# Antibody Fv design against a glutaredoxin-like protein

The target is a glutaredoxin-like protein from Eurotiales, and the sequence used may represent one domain of it.

Target sequence: MFPTRALLTSARLTLFTRAGCGLCDTAKNTVLQLQKRRSFEYVEQDIMDSGNKQWKDVYEFDVPVLHVQSVNDGLPKAADLSDARKLFHRWTEQEVERSVEEAEKQYS

The site spans a helical stretch (G22, L23, D25, T26, N29), loops carrying R18, G20, C21, E60 to V63, H89 and R90, the strand residue F88 and the helical E95.

Starting Fv: VH: EVQLVQSGAEVKKPGASVKVSCKASGYTLTRAYIYWVRQAPGQGLEWIGEIQTEDGKTNFNEKFKSRATLTVDTSTSTAYLELSSLRSEDTAVYYCARENGKTYWGQGTLVTVSS VL: DIQMTQSPSSLSASVGDRVTITCKASQNINSLLAWFQQKPGKAPKGLIRSADTLESGVPSRFSGSGSGTDFTLTISSLQPEDFATYYCQQYNSLPYTFGQGTKVEIK

The predicted pose of the binder on its target:
Amino acid sequence: MFPTRALLTSARLTLFTRAGCGLCDTAKNTVLQLQKRRSFEYVEQDIMDSGNKQWKDVYEFDVPVLHVQSVNDGLPKAADLSDARKLFHRWTEQEVERSVEEAEKQYS
Amino acid sequence: EVQLVQSGAEVKKPGASVKVSCKASGYTLTRAYIYWVRQAPGQGLEWIGEIQTEDGKTNFNEKFKSRATLTVDTSTSTAYLELSSLRSEDTAVYYCARENGKTYWGQGTLVTVSS
Amino acid sequence: DIQMTQSPSSLSASVGDRVTITCKASQNINSLLAWFQQKPGKAPKGLIRSADTLESGVPSRFSGSGSGTDFTLTISSLQPEDFATYYCQQYNSLPYTFGQGTKVEIK
Repeated sequence: MFPTRALLTSARLTLFTRAGCGLCDTAKNTVLQLQKRRSFEYVEQDIMDSGNKQWKDVYEFDVPVLHVQSVNDGLPKAADLSDARKLFHRWTEQEVERSVEEAEKQYS
Repeated sequence: EVQLVQSGAEVKKPGASVKVSCKASGYTLTRAYIYWVRQAPGQGLEWIGEIQTEDGKTNFNEKFKSRATLTVDTSTSTAYLELSSLRSEDTAVYYCARENGKTYWGQGTLVTVSS
Repeated sequence: DIQMTQSPSSLSASVGDRVTITCKASQNINSLLAWFQQKPGKAPKGLIRSADTLESGVPSRFSGSGSGTDFTLTISSLQPEDFATYYCQQYNSLPYTFGQGTKVEIK
């Protein structure tokens, strides 16, 4: 039995975005630059798509929003507002990286 | 429909201050970034700075940081740019823009600084 | 600060011509470049963001390309309503900076 969950723990990052959002473009670029050197799952949700009404209702005027969630062995978890660590509007690579590290620790 | 409506033209003397307003209609200025750009006559565009309307956090172009103040009044959905110690080279059209979600621009406010 | 340099400063073209405007950044801005159109007495209007993504309602004759430091705006078939000044803007790093503009005149 291992005392820690170091190298097998991963995170899932969900970017909530919409068309016509310059801040979303910048925020996405930061996440993608981090992903070049740090492993995590990355998913985008266009809040204006049909089927995303719950996210549009919450985030229509708040995008970009980044949810950072822990995943174990790469198995997906259902998106959940109460469980996700959230970043709003602008973030640095370091802020995203810290959120990933915190998410990875939650299963240790 | 979202609109940003700016205050009218101003004529100022060197050394004075000017305060330009930018009122949102059709959308409340909650959790938005409002940024300010100016354009001197016959010149290009110059970014002045921005304010996050929820927490009041600002970022400035260093050129303006000592003389510019950005504020927001959420009860009236109005953002303000105040520029102090005016010089003739501050003569420009001043624009506000909202950046979160879709970008909207105000119509511009001409500020003329002359002795 | 990141300097943005546009070429040419102005051009004259006929209706139907293909027009190309370039923008060079002083350092890497990834693809975080926008193009704006401005007509006399009006606020700038967004045309393209992320170097190549058309804004909603912008005619398909406008297109953008590039990444890193070299970017291009193309108007495939110039129309009379395209008489304007065009600006590039980087939004990779604060402060955001604009190119000096390119004036397009219709012959």

Residues are numbered sequentially along each chain, not by an antibody scheme. All structures and binding outcomes here are computed, not measured. Each variant is made from, and compared with, the baseline, meaning the best design so far.

1. Light-chain Y96F, in CDR-L3, is predicted to weaken binding. The tyrosine hydrogen-bonds to target R90, and the variant has no reliable modelled pose. Phenylalanine keeps the ring and lacks only the hydroxyl, so that polar link to the arginine probably matters.

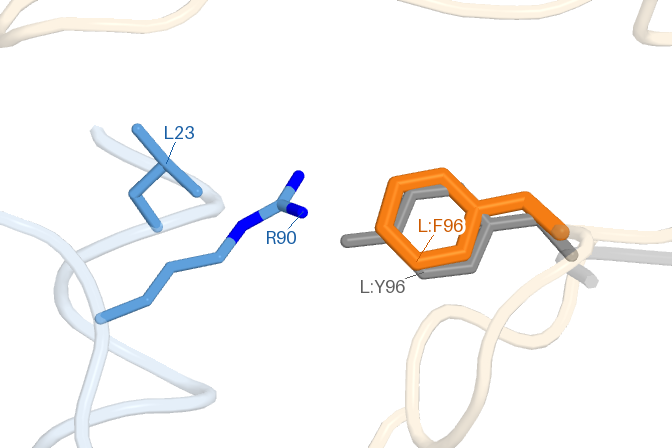
Light-chain Y96F near target L23 and R90, with the old side chain gray, the new one orange and target residues blue. Here and below, any dashes link polar atoms that lie close in one sampled model; only those that persist from model to model count as bonds in the text.

2. Light-chain Y91F, also in CDR-L3, underperforms in silico. Y91 lies against target G22 and D25, hydrogen-bonds to D25 and makes a backbone hydrogen bond with T26. The variant cannot be placed with confidence. A ring alone seems insufficient here, probably because it cannot donate a hydrogen bond to the aspartate.

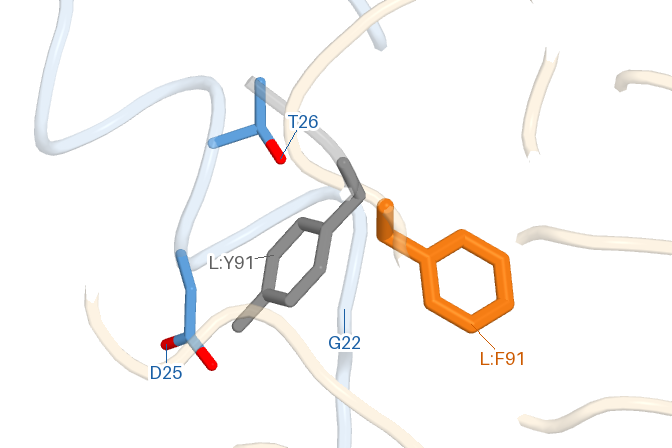
Light-chain Y91F with target G22, D25 and T26.

3. Heavy-chain Y33I (CDR-H1) and N100A (CDR-H3) together are predicted to strengthen binding. Isoleucine keeps the tyrosine's contacts with target L23, H89 and R90. N100 only grazes the target, whereas alanine settles against D62 and H89, so smaller side chains may allow a closer fit.

Heavy-chain K102 gains contact with target R18, and light-chain R49 meets G22 but loses its salt bridge to D25. Light-chain N30 and L32 lose contact with target N29 and T26, respectively. Both mutations enter the baseline, their separate contributions unknown.

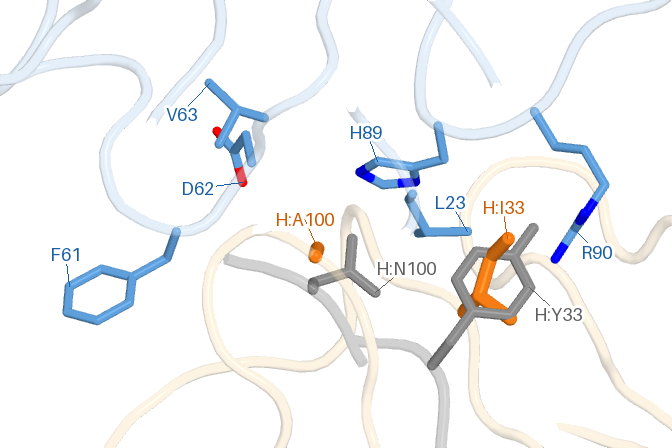
Heavy-chain Y33I and N100A with target L23, D62, H89 and R90.

4. With light-chain L94I, in CDR-L3, predicted binding weakens. Leucine rests against target R90, while isoleucine makes no lasting contact, and heavy-chain K102 also loses touch with target R18. The two side chains are isomers, which suggests that shape matters: branching nearer the backbone may keep isoleucine from reaching the arginine.

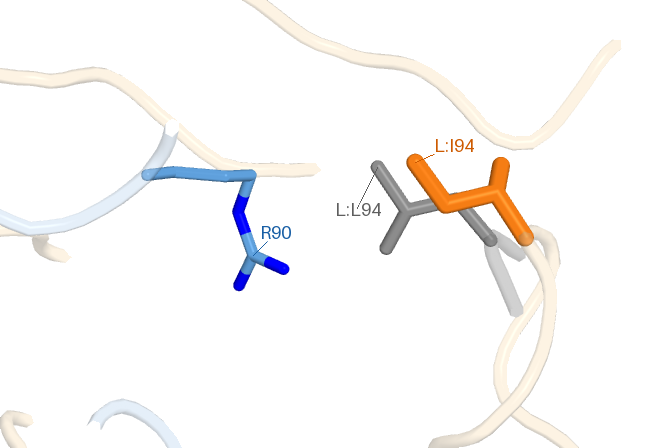
Light-chain L94I beside target R90.

5. Heavy-chain R31K (CDR-H1) with light-chain L94M underperforms the baseline in silico. Lysine still touches target D62 and F88 and adds a backbone hydrogen bond with H89, but the salt bridge to D62 is gone. Methionine preserves the contact with target R90.

CDR-H3 contacts also shift. Heavy-chain E99 gains hydrogen bonds to the backbone of target G22 and L23, while A100 leaves target D62 and H89, and G101 loses its backbone pairing with target V63. These losses may outweigh the new bonds, though neither mutation can be singled out.

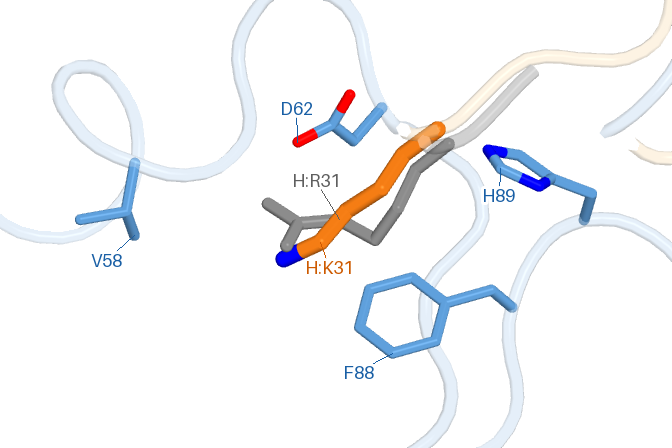
Heavy-chain R31K with target D62, F88 and H89.

6. Pairing heavy-chain Y27F (CDR-H1) with light-chain Y96W is predicted to weaken binding. Y27 has no stable target contact in this baseline, whereas Y96 hydrogen-bonds to target R90. No dependable pose emerges. Loss of the Y96 hydroxyl would fit variant 1, but Y27F may also contribute.

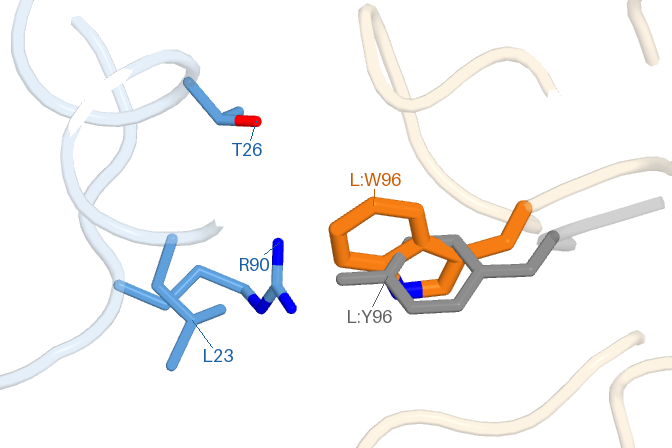
Light-chain Y96W with target L23, T26 and R90.

7. Light-chain L32D (CDR-L1) and Y91V together underperform by a wide margin in silico. Both original residues lie against target D25, and the variant's pose is uncertain. Aspartate would bring a negative charge close to D25, while valine gives up both the ring and the hydroxyl of Y91. Either could be costly.

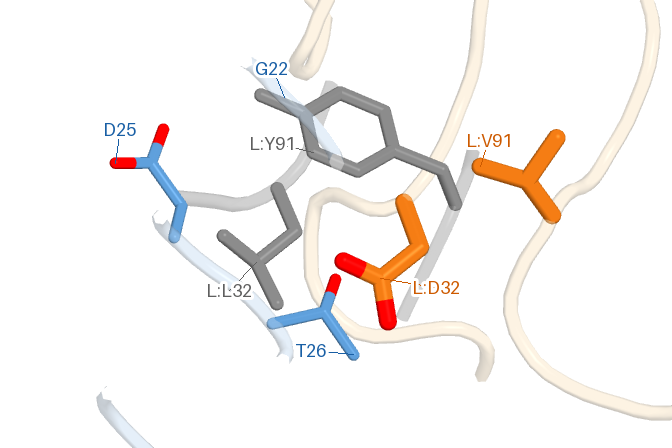
Light-chain L32D and Y91V with target G22, D25 and T26.

8. Heavy-chain I33Y and K102E (CDR-H3) are predicted to weaken binding sharply. In the baseline, I33 contacts target L23, H89 and R90, and K102 contacts R18. The variant yields no trustworthy pose. Glutamate might seem a good partner for R18, and tyrosine occupies position 33 in the starting design, so the contacts do not explain the size of the drop.

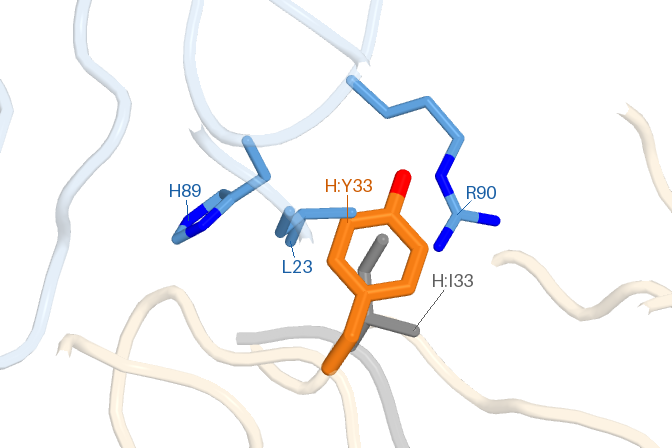
Heavy-chain I33Y with target L23, H89 and R90.

9. Light-chain L32R plus R49K, a framework mutation, greatly underperforms in silico. L32 normally sits against target D25 and R49 against G22, but the variant cannot be positioned reliably. Arginine at position 32 could in principle pair with D25. Its bulk may fit poorly against the helix, or lysine may be a poor substitute at position 49.

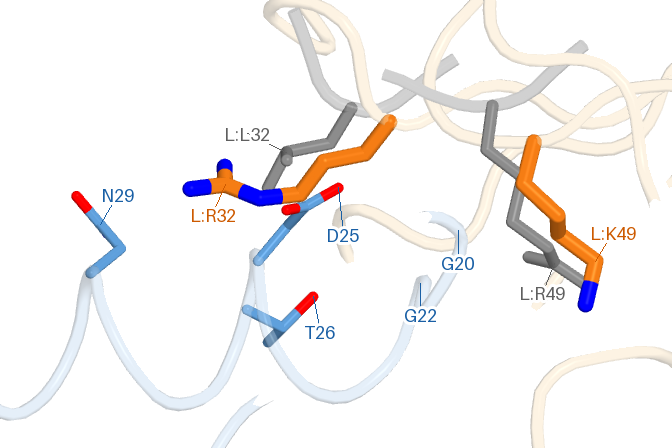
Light-chain L32R and R49K with target G22, D25, T26 and N29.

10. Heavy-chain G101L, in CDR-H3, is predicted to weaken binding substantially. The glycine forms a backbone-to-backbone hydrogen bond with target V63, and the leucine variant has no convincing pose. Such close approach probably leaves little room for a side chain, and the loop may also need a conformation that glycine adopts more easily.

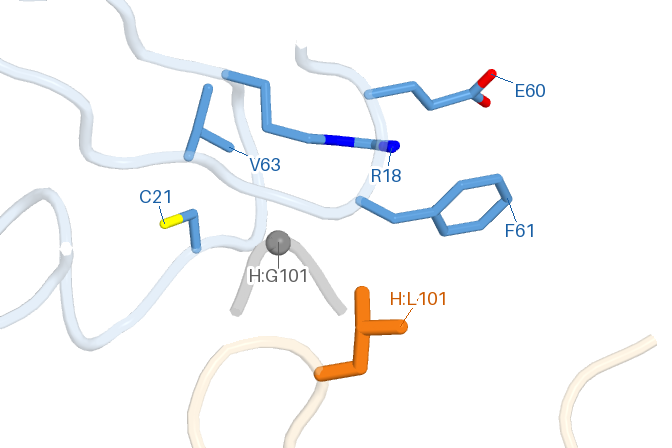
Heavy-chain G101L laid onto the earlier design's pose, with target R18, C21, E60, F61 and V63.

11. Combining heavy-chain I33Y with light-chain R49E falls far below the baseline in silico. The mutations replace residues that contact target L23, H89 and R90 on one side and G22 on the other, and the resulting pose is unresolved. Glutamate at position 49 could be repelled by nearby target D25. I33Y also appears in variant 8, making it a suspect, but it is never tested alone.

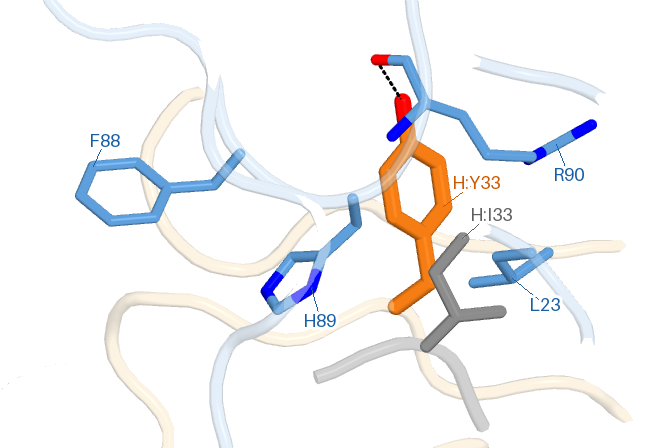
Heavy-chain I33Y with target L23, F88, H89 and R90.

12. Heavy-chain Y27V with G101L is predicted to bind much more weakly. Y27 makes no persistent target contact here, G101 supplies the backbone link to target V63, and no pose is credible after the change. G101L alone causes a large drop, so this variant says little about valine at position 27.

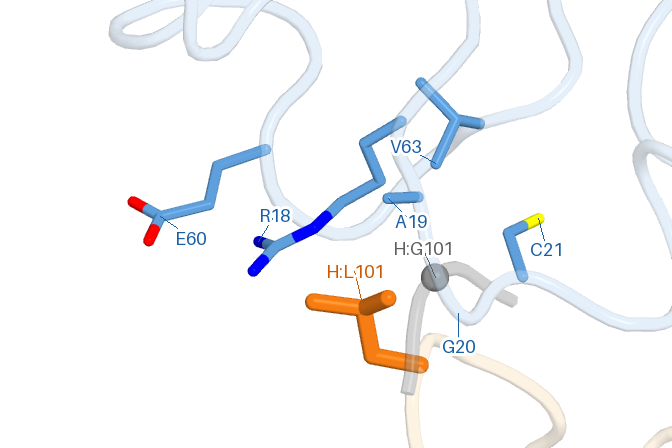
Heavy-chain G101L with target R18, G20, C21, E60 and V63.

13. Heavy-chain T103E (CDR-H3) and light-chain N92L (CDR-L3) outperform the baseline in silico. Position 103 has no lasting target contact before or after, and position 92 goes from none to brushing target T26 and N29. The clearer gains lie elsewhere: heavy-chain E99 forms a salt bridge with target R90, and light-chain N30 hydrogen-bonds to target N29. The benefit may therefore be indirect, through how the loops sit. Both mutations are carried forward.

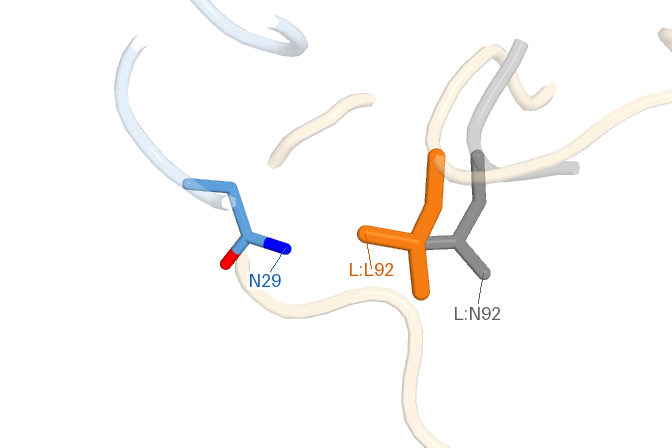
Light-chain N92L beside target N29.

14. Heavy-chain Y27D is predicted to strengthen binding. In the current baseline, Y27 does reach the target, resting on F61 and hydrogen-bonding to D62. Aspartate gives up that bond and only skims F61. The contacts do not account for the improvement, but the aromatic ring is evidently dispensable in the model. Y27D joins the baseline.

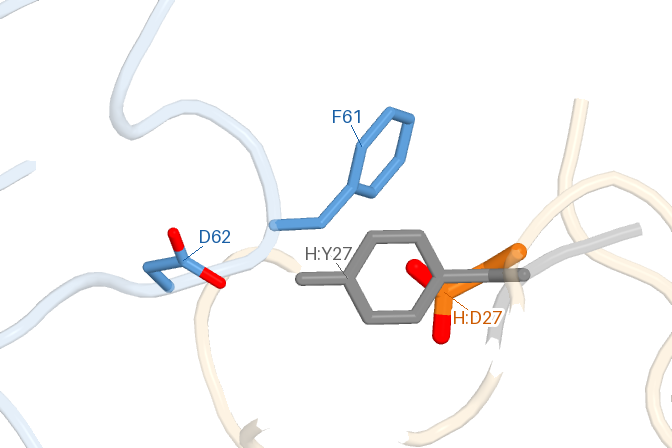
Heavy-chain Y27D with target F61 and D62.

15. With heavy-chain A32L (CDR-H1) and light-chain R49N, predicted binding weakens markedly. Heavy-chain position 32 makes only marginal contact with target H89 as either residue. R49 lies against target G20 and G22, whereas the shorter asparagine just grazes G20 and D25. Lost reach is a plausible cause, although the bulkier leucine could also disturb its own loop.

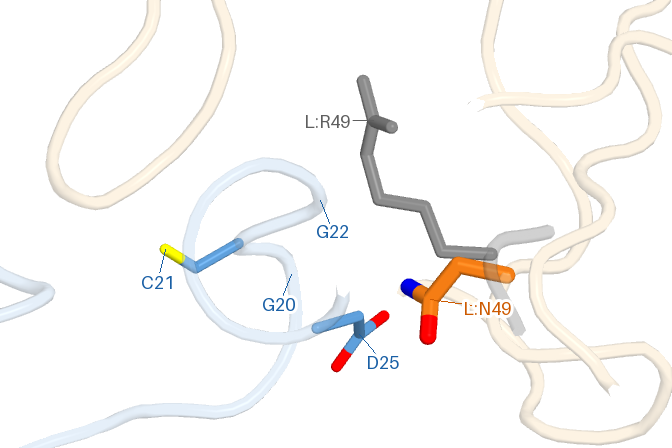
Light-chain R49N with target G20, C21, G22 and D25.

16. Heavy-chain E54H (CDR-H2) with light-chain L94D underperforms heavily in silico. Histidine turns a glancing contact with target F88 into a firmer one, but aspartate loses the leucine's contact with target R90. Light-chain Y96 gains packing on R90, while the heavy-chain E99 salt bridge to it disappears.

Heavy-chain K102 also comes close to the like-charged target R18, heavy-chain V2 leaves target F61, and light-chain R49 leaves target G20. Disruption around R90 would fit variant 4, though neither mutation is isolated.

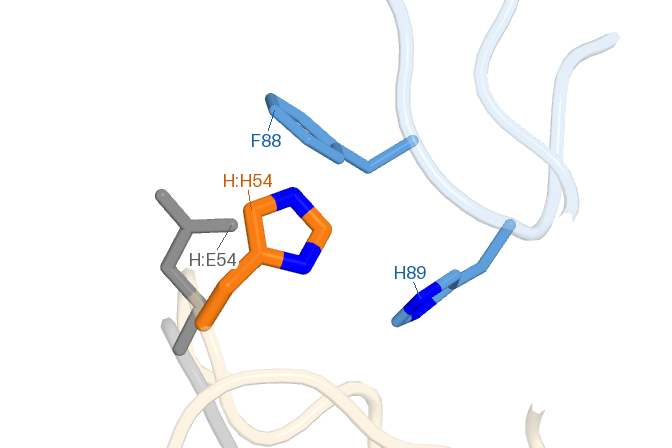
Heavy-chain E54H with target F88 and H89.

17. Heavy-chain E54P and K102P together are predicted to strengthen binding. Position 54 gives up its faint contact with target F88. K102 only brushes target R18 and G20, while proline packs against R18. Heavy-chain R31 trades contact with target D62 for H89, and light-chain R49 loses target G20. Removing a positive charge beside R18 may help, as may stiffer loops, but charge alone cannot explain variant 8 as well. Both prolines are kept.

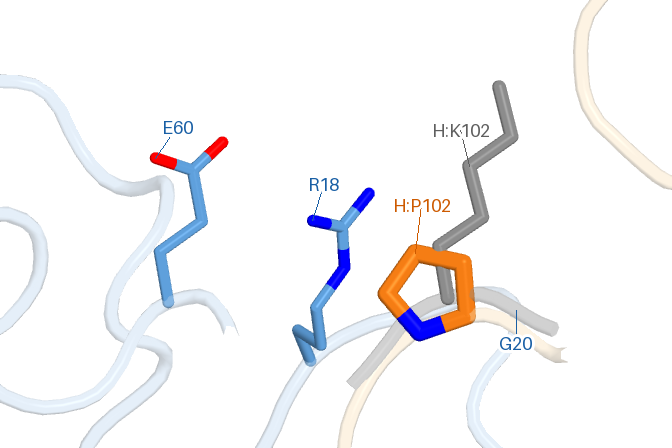
Heavy-chain K102P with target R18, G20 and E60.

Variant 17 is the best design overall. It far outperforms the starting Fv in silico and has a confidently predicted interface. It carries heavy-chain Y27D, Y33I, E54P, N100A, K102P and T103E, and light-chain N92L.

Final Fv: VH: EVQLVQSGAEVKKPGASVKVSCKASGDTLTRAIIYWVRQAPGQGLEWIGEIQTPDGKTNFNEKFKSRATLTVDTSTSTAYLELSSLRSEDTAVYYCAREAGPEYWGQGTLVTVSS VL: DIQMTQSPSSLSASVGDRVTITCKASQNINSLLAWFQQKPGKAPKGLIRSADTLESGVPSRFSGSGSGTDFTLTISSLQPEDFATYYCQQYLSLPYTFGQGTKVEIK

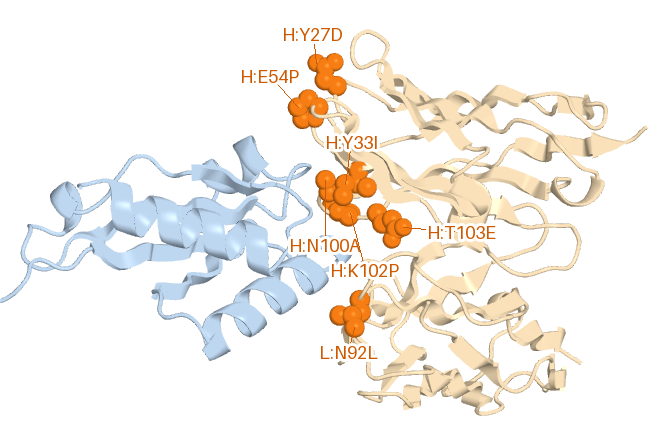
The final complex, with the target pale blue, the binder pale orange and side chains that differ from the start as orange spheres.

The predictions favor surrounding target R90 with complementary side chains: acids at heavy-chain 50 and 99, the hydroxyl of light-chain Y96, and nonpolar packing from light-chain L94 and heavy-chain I33, which also covers target L23 and H89. Along the target helix from G22 to N29, they favor light-chain Y91 as a hydrogen-bond donor to D25, supported by light-chain L32, N30 and the long R49.

In CDR-H3, the favored residues are compact: heavy-chain A100 against target D62 and H89, G101 for backbone pairing with V63, and P102 against R18. Heavy-chain R31 rests on target F88 and H89, while heavy-chain E1, V2 and R98 engage target F61.

The clearest changes to avoid, each predicted to weaken binding on its own, are removing the hydroxyl from light-chain Y91 or Y96, swapping light-chain L94 for isoleucine, and placing a bulky residue such as leucine at heavy-chain 101. The predictions also disfavor charge at light-chain 32, replacing light-chain R49 and restoring tyrosine at heavy-chain 33, though that evidence comes only from paired mutations.